# Fitting a minibinder to a BTB domain-containing protein from Diplodia seriata

The surface covered by this minibinder is a patch of helices and loops on a BTB domain-containing protein from Diplodia seriata. Aromatic and other nonpolar side chains make up much of it, with charged residues at either end.

Target sequence: MELPVTDANTFQMFVEWLYSRKLLLDPMEEELARMRMLPDLAFLYIFADNYDVPLLERDTMDAIISCAQKDYALPDSEVISHVYDNLPEDSPLCRLLAHEYARTGQALAGSPDDWPDRFVFEAFNATMRAKERRSALVRPAHDCTYHQHTTEAQKRACINR

Starting binder sequence: MEELIKKIATGNMTEEDVKELKEFIKKSGRKALFAYLWQLLVKNPEITSEKVKEFLEFLESHR

Here is the predicted structure of the unmutated complex.
Amino acid sequence: MELPVTDANTFQMFVEWLYSRKLLLDPMEEELARMRMLPDLAFLYIFADNYDVPLLERDTMDAIISCAQKDYALPDSEVISHVYDNLPEDSPLCRLLAHEYARTGQALAGSPDDWPDRFVFEAFNATMRAKERRSALVRPAHDCTYHQHTTEAQKRACINR
Amino acid sequence: MEELIKKIATGNMTEEDVKELKEFIKKSGRKALFAYLWQLLVKNPEITSEKVKEFLEFLESHR
Repeated sequence: MELPVTDANTFQMFVEWLYSRKLLLDPMEEELARMRMLPDLAFLYIFADNYDVPLLERDTMDAIISCAQKDYALPDSEVISHVYDNLPEDSPLCRLLAHEYARTGQALAGSPDDWPDRFVFEAFNATMRAKERRSALVRPAHDCTYHQHTTEAQKRACINR
Repeated sequence: MEELIKKIATGNMTEEDVKELKEFIKKSGRKALFAYLWQLLVKNPEITSEKVKEFLEFLESHR
């Protein structure tokens, strides 16, 4: 069996999760964590999808939501493009990232060509919906909004946890 | 390009402005238009969704 190329940092995070079942250990300085954690978790989310590790996928999404709630720095265009290149078009992570850019109003650095079509359209649409409602976009919550469930039993287990 | 889109989105467009925008879309694609339009909305709270819808509807009618 031939495995996809996995960044060493991503694999280390996976191993640490296997032993501790935690992703938001504070092994680095606070400022570095605020800049690096969301990109690192995005790569781990892709890893979980590639290897079909549903518990890691859910735990990684929950960690991403926690980081977003703390206003950690959002990934740049290179990371966003990588996410969109490696996940399905309806992926919860793709939705979350576009919605967080729209919510925070963060400018798109560089050229529009550096950003995926679906990301730009989703962020634009989210901004338009917020203006129509005359309300701010809501911070992500710890619920099933950004989770994927393949069975009804998984969904009920997630809701009841 | 941001200034041109802002001018048009606020209703101050001329035939020359529309022609320039059409050439931009042909050259750069619809993603670039929406990226600049999104950034315009973020930077200018006074611009309403209604104005943006009018702008997009106008572009559709003048393809």

The binder has 63 residues, so every residue numbered above 100 here is the target's. At the start, binder helix 3 runs from K31, beside target D117, through W38 and L41, which lie against target F124 and T127. The following loop meets target K131, and helix 4 reaches M128 and E132.

All structures and binding outcomes here come from computation, not measurement. Each mutant is made from, and compared with, the baseline, meaning the best design so far.

Mutant 1. Which way does affinity move with R30Y/L41K/P45S? Prediction: sharply downward. The mutant cannot be placed reliably on the target. In the baseline, R30 grazes F121, the backbone of P45 hydrogen-bonds to K131, and L41 sits among F124, T127, M128 and K131. Putting a positive charge in that largely nonpolar site is a likely problem, though the three changes are not separated.

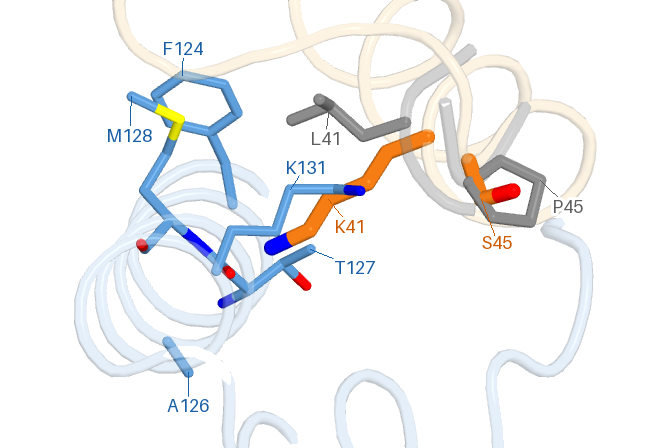
L41K and P45S overlaid on the earlier pose near target F124, T127, M128 and K131, with old side chains gray, new ones orange and target residues blue. Throughout, dashed lines are the polar contacts of just the one model drawn; the text counts only contacts that most of the models share.

Mutant 2. Does W38F/S49A/K53Y gain or lose affinity relative to the baseline? Prediction: it gains affinity. The smaller F38 gives up tryptophan's hydrogen bond to T127 but still meets Y101, A102, L108, A123 and F124. On helix 4, Y53 stays against M128 and replaces a salt bridge to E132 with a hydrogen bond. A49 only brushes M128, and L41 loses its contact there. The new rings may fit well enough to outweigh these losses. All three changes carry forward.

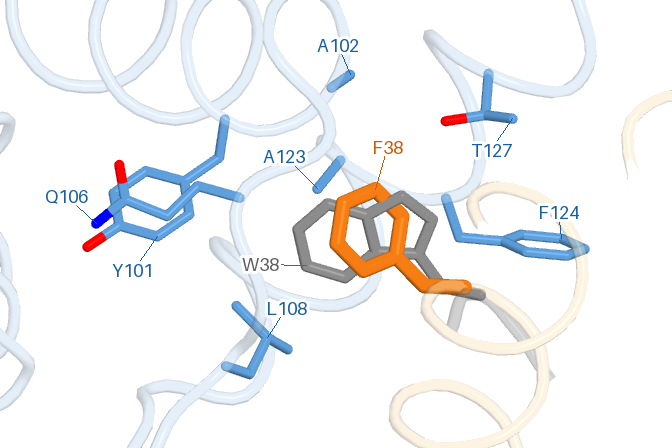
W38F among target Y101, A102, L108, A123, F124 and T127.

Mutant 3. Is Q39N/K51Q affinity-enhancing, affinity-reducing or affinity-neutral? Prediction: affinity-enhancing. N39, one carbon shorter, keeps the hydrogen bond to the backbone of L108 and also rests on A107. Binder V42 gains contact with A107, and K31 with P112. A shorter amide may let helix 3 settle closer to the target loop, although position 51, with no lasting contact before or after, could contribute indirectly. Both changes join the baseline.

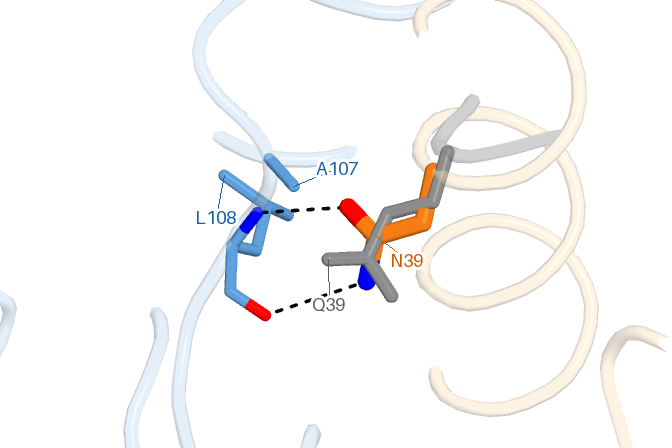
Q39N beside target A107 and L108.

Mutant 4. In which direction does A32R/F34M/N39A take affinity? Prediction: a long way down. R32 trades packing on P112 for a salt bridge with D113. M34 keeps F124 but loses F121, while A39 loses both the L108 hydrogen bond and the loop packing. Binder K31 and F38 shed contacts too. The new charge pair apparently cannot make up for a looser fit along helix 3.

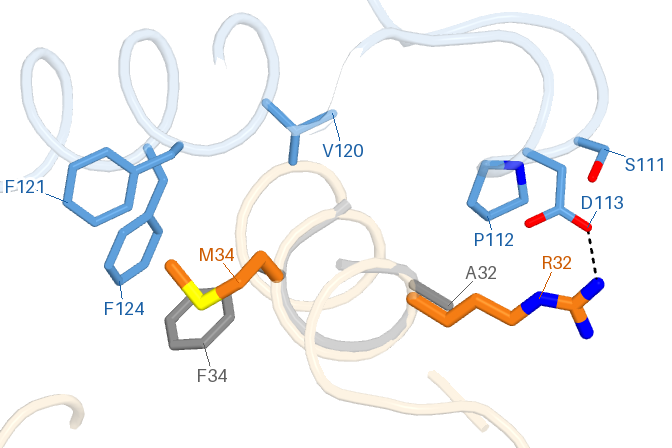
F34M and A32R near target P112, D113, F121 and F124.

Mutant 5. Is affinity gained or lost with K31H/Y36L/K43M? Prediction: it is lost. H31 keeps lysine's packing and hydrogen-bonds to D117 and the backbones of P112 and W115, but the salt bridge is gone. L36 loses tyrosine's contact with P112, and position 43 still only skims A107. A mostly neutral histidine is plausibly a poorer partner for aspartate, though the missing tyrosine may also count.

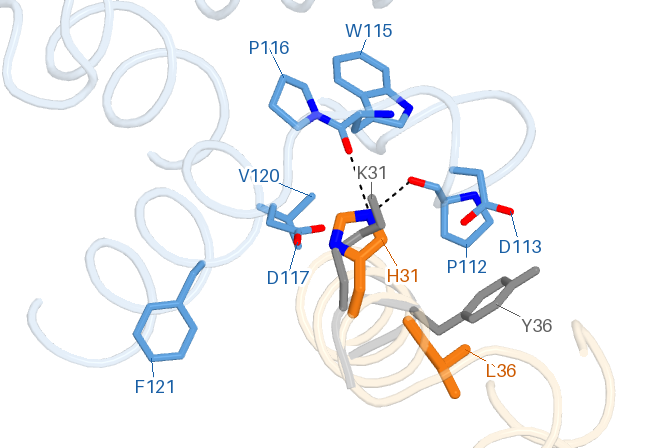
K31H and Y36L with target P112, W115, D117 and V120.

Mutant 6. Does K31L/P45G/Y53A enhance affinity, reduce it or leave it alone? Prediction: it greatly reduces it. No convincing bound arrangement emerges. Leucine cannot reproduce the polar bonds of K31, and alanine lacks the ring that Y53 lays against M128 and E132. Glycine may also loosen the binder loop that meets K131, so both ends of the interface could suffer together.

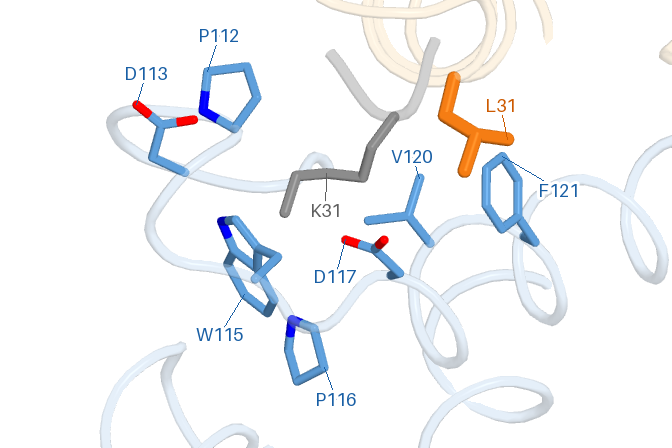
K31L overlaid on the earlier pose near target P112, W115 and D117.

Mutant 7. Where does affinity go with Y36R/F38L/P45L? Prediction: steeply downward. The mutant's position is uncertain, leaving only the old contacts as clues. Y36 lies on P112, the P45 backbone bonds to K131, and F38, in this baseline, nestles among Y101, A102, L108, A123 and T127. Leucine is nonpolar too, but may fill that site less well than a broad, flat ring.

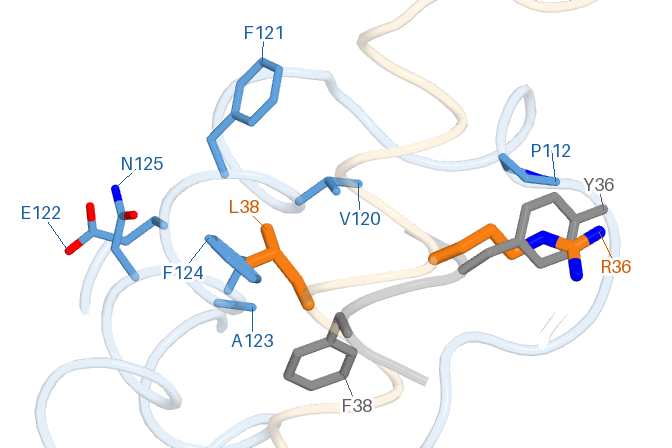
F38L and Y36R overlaid on the earlier pose near target P112, A123 and F124.

Mutant 8. Does K31L/V42T/I47Q lose or gain affinity? Prediction: it loses a great deal. There is no dependable model of the complex. Besides removing the charge facing D117, the changes put a hydroxyl where V42 meets G105 and A107. I47 bonds to K131 through its backbone, which glutamine could also do, so any harm there might come through the shape of the binder loop.

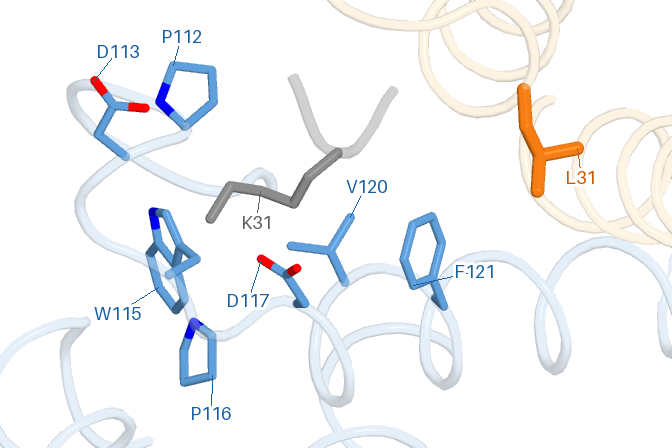
K31L superimposed on the earlier pose beside target W115, D117 and V120.

Mutant 9. How should K31L/Y53R be classed: enhancing, reducing or neutral? Prediction: affinity-reducing. L31 touches D117 but loses the salt bridge, the W115 hydrogen bond and the packing on P112 and V120. R53 forms a salt bridge with E132 in place of tyrosine's packing and hydrogen bond. Elsewhere, A35 loses V120, while F38 picks up F124, and L41 and A49 pick up M128. Those gains seem too small to compensate.

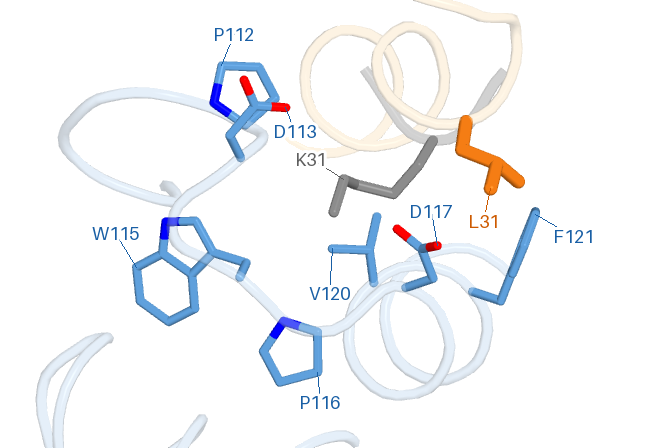
K31L with target P112, W115, D117 and V120.

Mutant 10. Which way does K22V/L33F/K43N move affinity? Prediction: upward. Positions 22, on helix 2, and 33, on helix 3, make no sustained target contact in either form, and N43 grazes A107 just as lysine does. Binder A49 gains packing on E132, but the contacts do little to explain the result. An effect on the binder's own fold is possible. All three changes are kept.

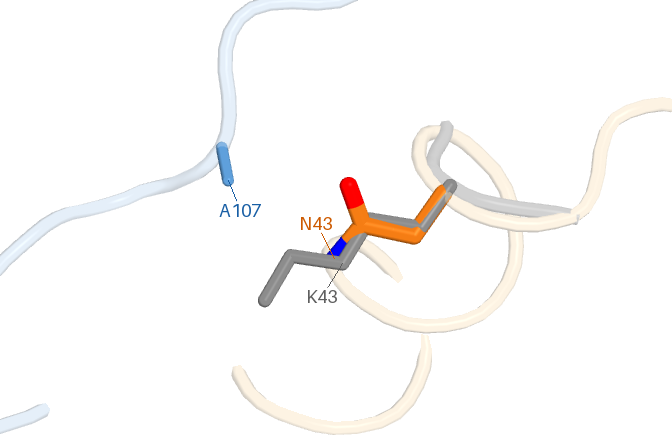
K43N beside target A107.

Mutant 11. Against the new baseline, does K31L/A49V/E50K gain or lose affinity? Prediction: it loses heavily. L31 again retains only a contact with D117. On helix 4, reversing the charge at position 50 removes a salt bridge to target R134. V49 adds packing on M128, but F38 loses Y101 and Y53 no longer rests on E132. Breaking charge pairs at both ends probably outweighs the extra packing.

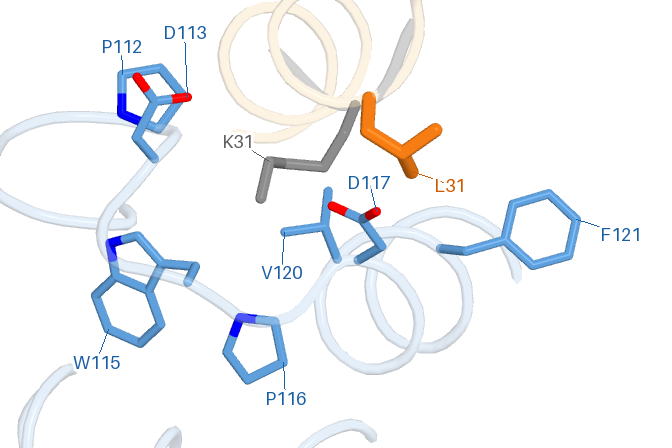
K31L near target P112, D113, W115 and D117.

Mutant 12. Is K6Y/F58I affinity-enhancing, affinity-reducing or affinity-neutral? Prediction: roughly neutral. Position 6 on helix 1 and position 58 on helix 4 have no persistent contact with the target before or after, which fits the lack of a clear effect. The baseline stays as it is.

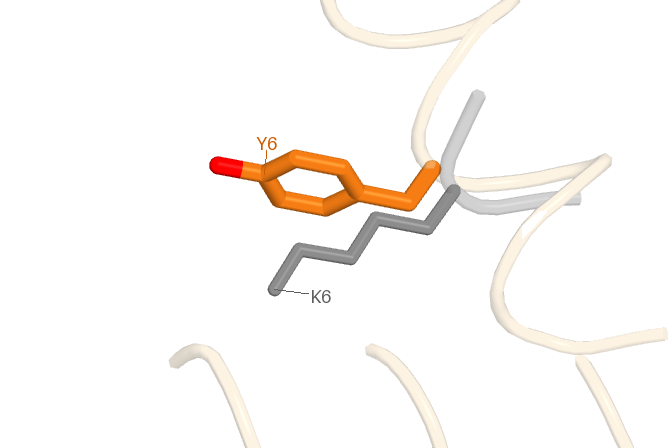
K6Y, with no target residue close enough to draw.

Mutant 13. In which direction does affinity shift with K31L/A35N/F38W? Prediction: far downward. The binder finds no well-defined placement. A35 fits against P112 and V120, where a larger, polar asparagine may be hard to accommodate, and the lysine facing D117 is missing again. Tryptophan occupies position 38 in the starting complex, so its return alone seems unlikely to explain so large a loss.

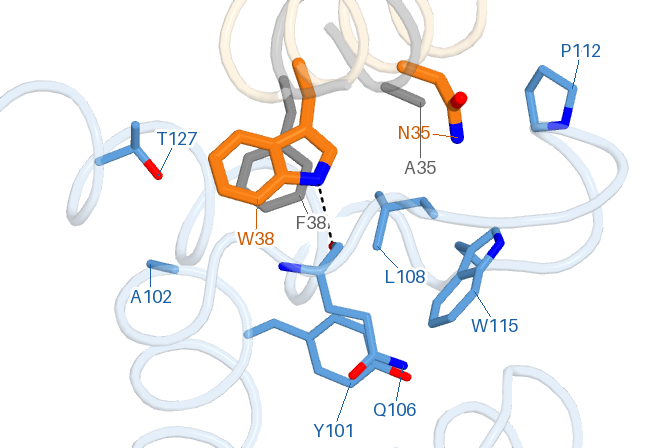
F38W and A35N overlaid on the earlier pose near target Y101, L108, P112 and T127.

Mutant 14. Does L37K/L41M/V42L bring a gain or a loss of affinity? Prediction: a large loss. No trustworthy pose is available to inspect. In the baseline, L37 and L41 both lean on F124, and V42 lies against G105 and A107. Lysine brings a charge to the target's aromatic ring, while the longer methionine and leucine may crowd their sites. Any of these could contribute.

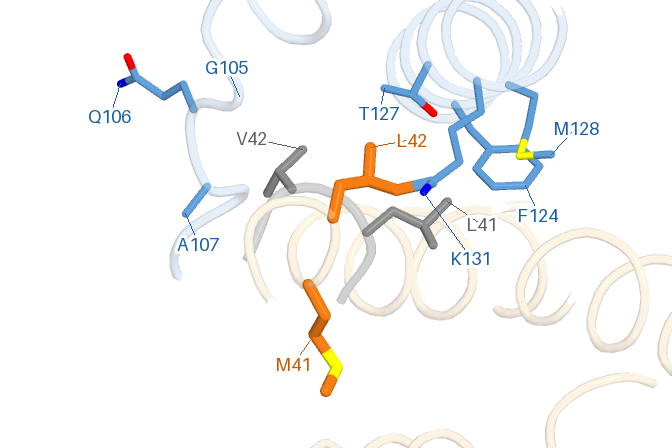
L41M and V42L overlaid on the earlier pose near target G105, A107, F124 and T127.

Mutant 15. Does A9L/E16D/R63S count as enhancing, reducing or neutral? Prediction: affinity-enhancing. These positions lie on helix 1, on helix 2 and at the chain's end, and none engages the target steadily before or after. The contacts therefore offer no explanation. The three changes enter the baseline together.

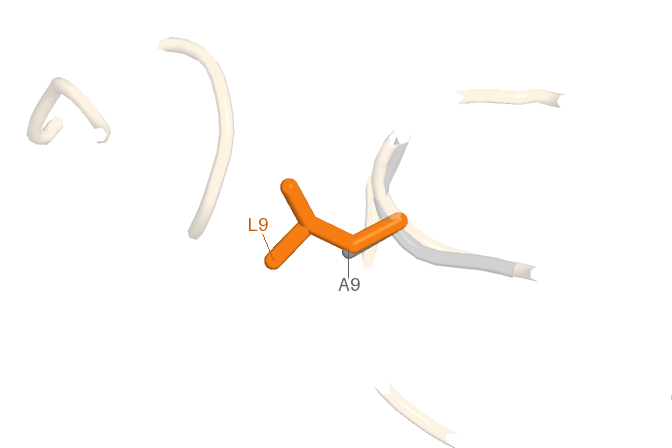
A9L, with the old binder laid onto the new pose and no target residue close enough to draw.

Mutant 16. Where does K31P/N43Y/L56Y send affinity? Prediction: sharply downward. The tyrosines turn glancing contacts into firmer packing, Y43 on A107 and Y56 on F124, while F38 loses Y101. P31 touches D117 and F121 but makes none of lysine's polar bonds, and proline may also disturb helix 3. Added packing again seems a poor exchange for those bonds.

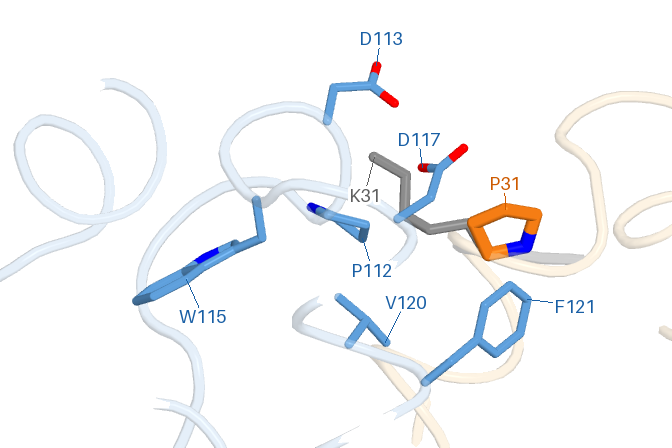
K31P with target P112, W115, D117 and F121.

Mutant 17. Does K31N/Y36S/F38L gain or lose affinity? Prediction: it loses substantially. Its placement is too uncertain to read new contacts. All three side chains shrink: asparagine lacks lysine's reach and charge toward D117, serine offers P112 little surface, and leucine removes the ring beside Y101 and L108. Together they probably leave helix 3 poorly matched to the target.

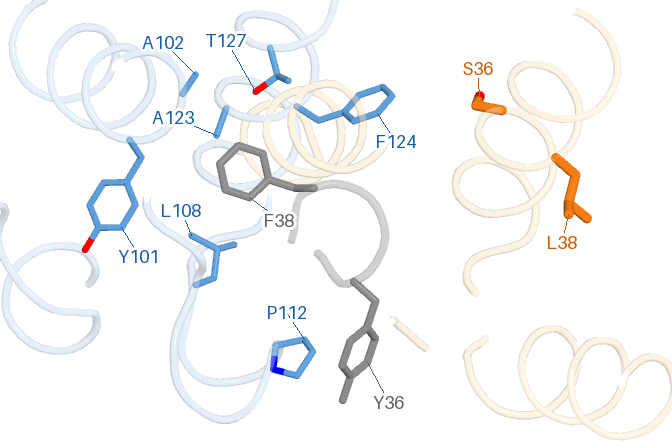
F38L and Y36S overlaid on the earlier pose near target Y101, L108, P112 and A123.

The best design is mutant 15, which is predicted to bind far better than the start and has a confidently modelled interface. It combines W38F/S49A/K53Y, Q39N/K51Q, K22V/L33F/K43N and A9L/E16D/R63S.

Final binder sequence: MEELIKKILTGNMTEDDVKELVEFIKKSGRKAFFAYLFNLLVNNPEITAEQVYEFLEFLESHS

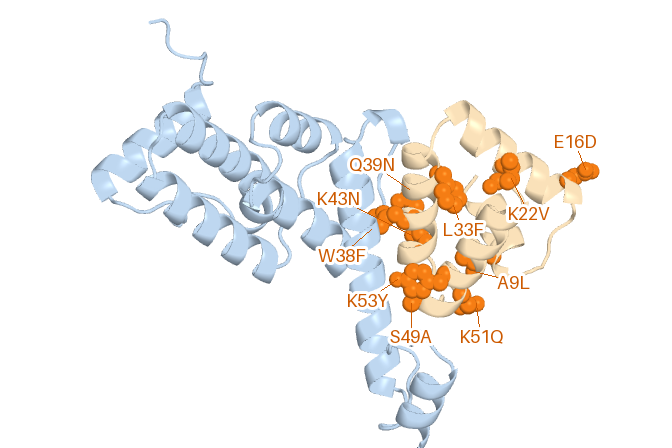
The whole final complex, with the target pale blue, the binder pale orange and side chains that differ from the start as orange spheres.

What does this target want from a binder? Because every mutant combines changes, preferences at single positions are inferences. The most consistent is for lysine at binder position 31, whose long chain packs against the target while its charged tip pairs with D117 and bonds to nearby backbone. Every mutant carrying histidine, leucine, proline or asparagine there is predicted to bind less well.

Along the rest of helix 3, the predictions favor aromatic rings at 34, 36 and 38, small alanines at 32 and 35 beside target P112, leucines at 37 and 41 against F124, and valine at 42. A short amide at 39 suits the backbone of L108. Beyond that helix, they favor keeping P45 and I47, whose backbones meet K131, with V52 and a tyrosine at 53 covering M128 and the tyrosine bonding to E132. An acidic residue at 50 may help near R134.

The predictions argue against putting charges beside target F124, trimming the aromatic rings of helix 3 to smaller nonaromatic side chains, or giving up the polar bonds of K31 for packing elsewhere. They also leave room for gains away from the interface while that binding face is preserved.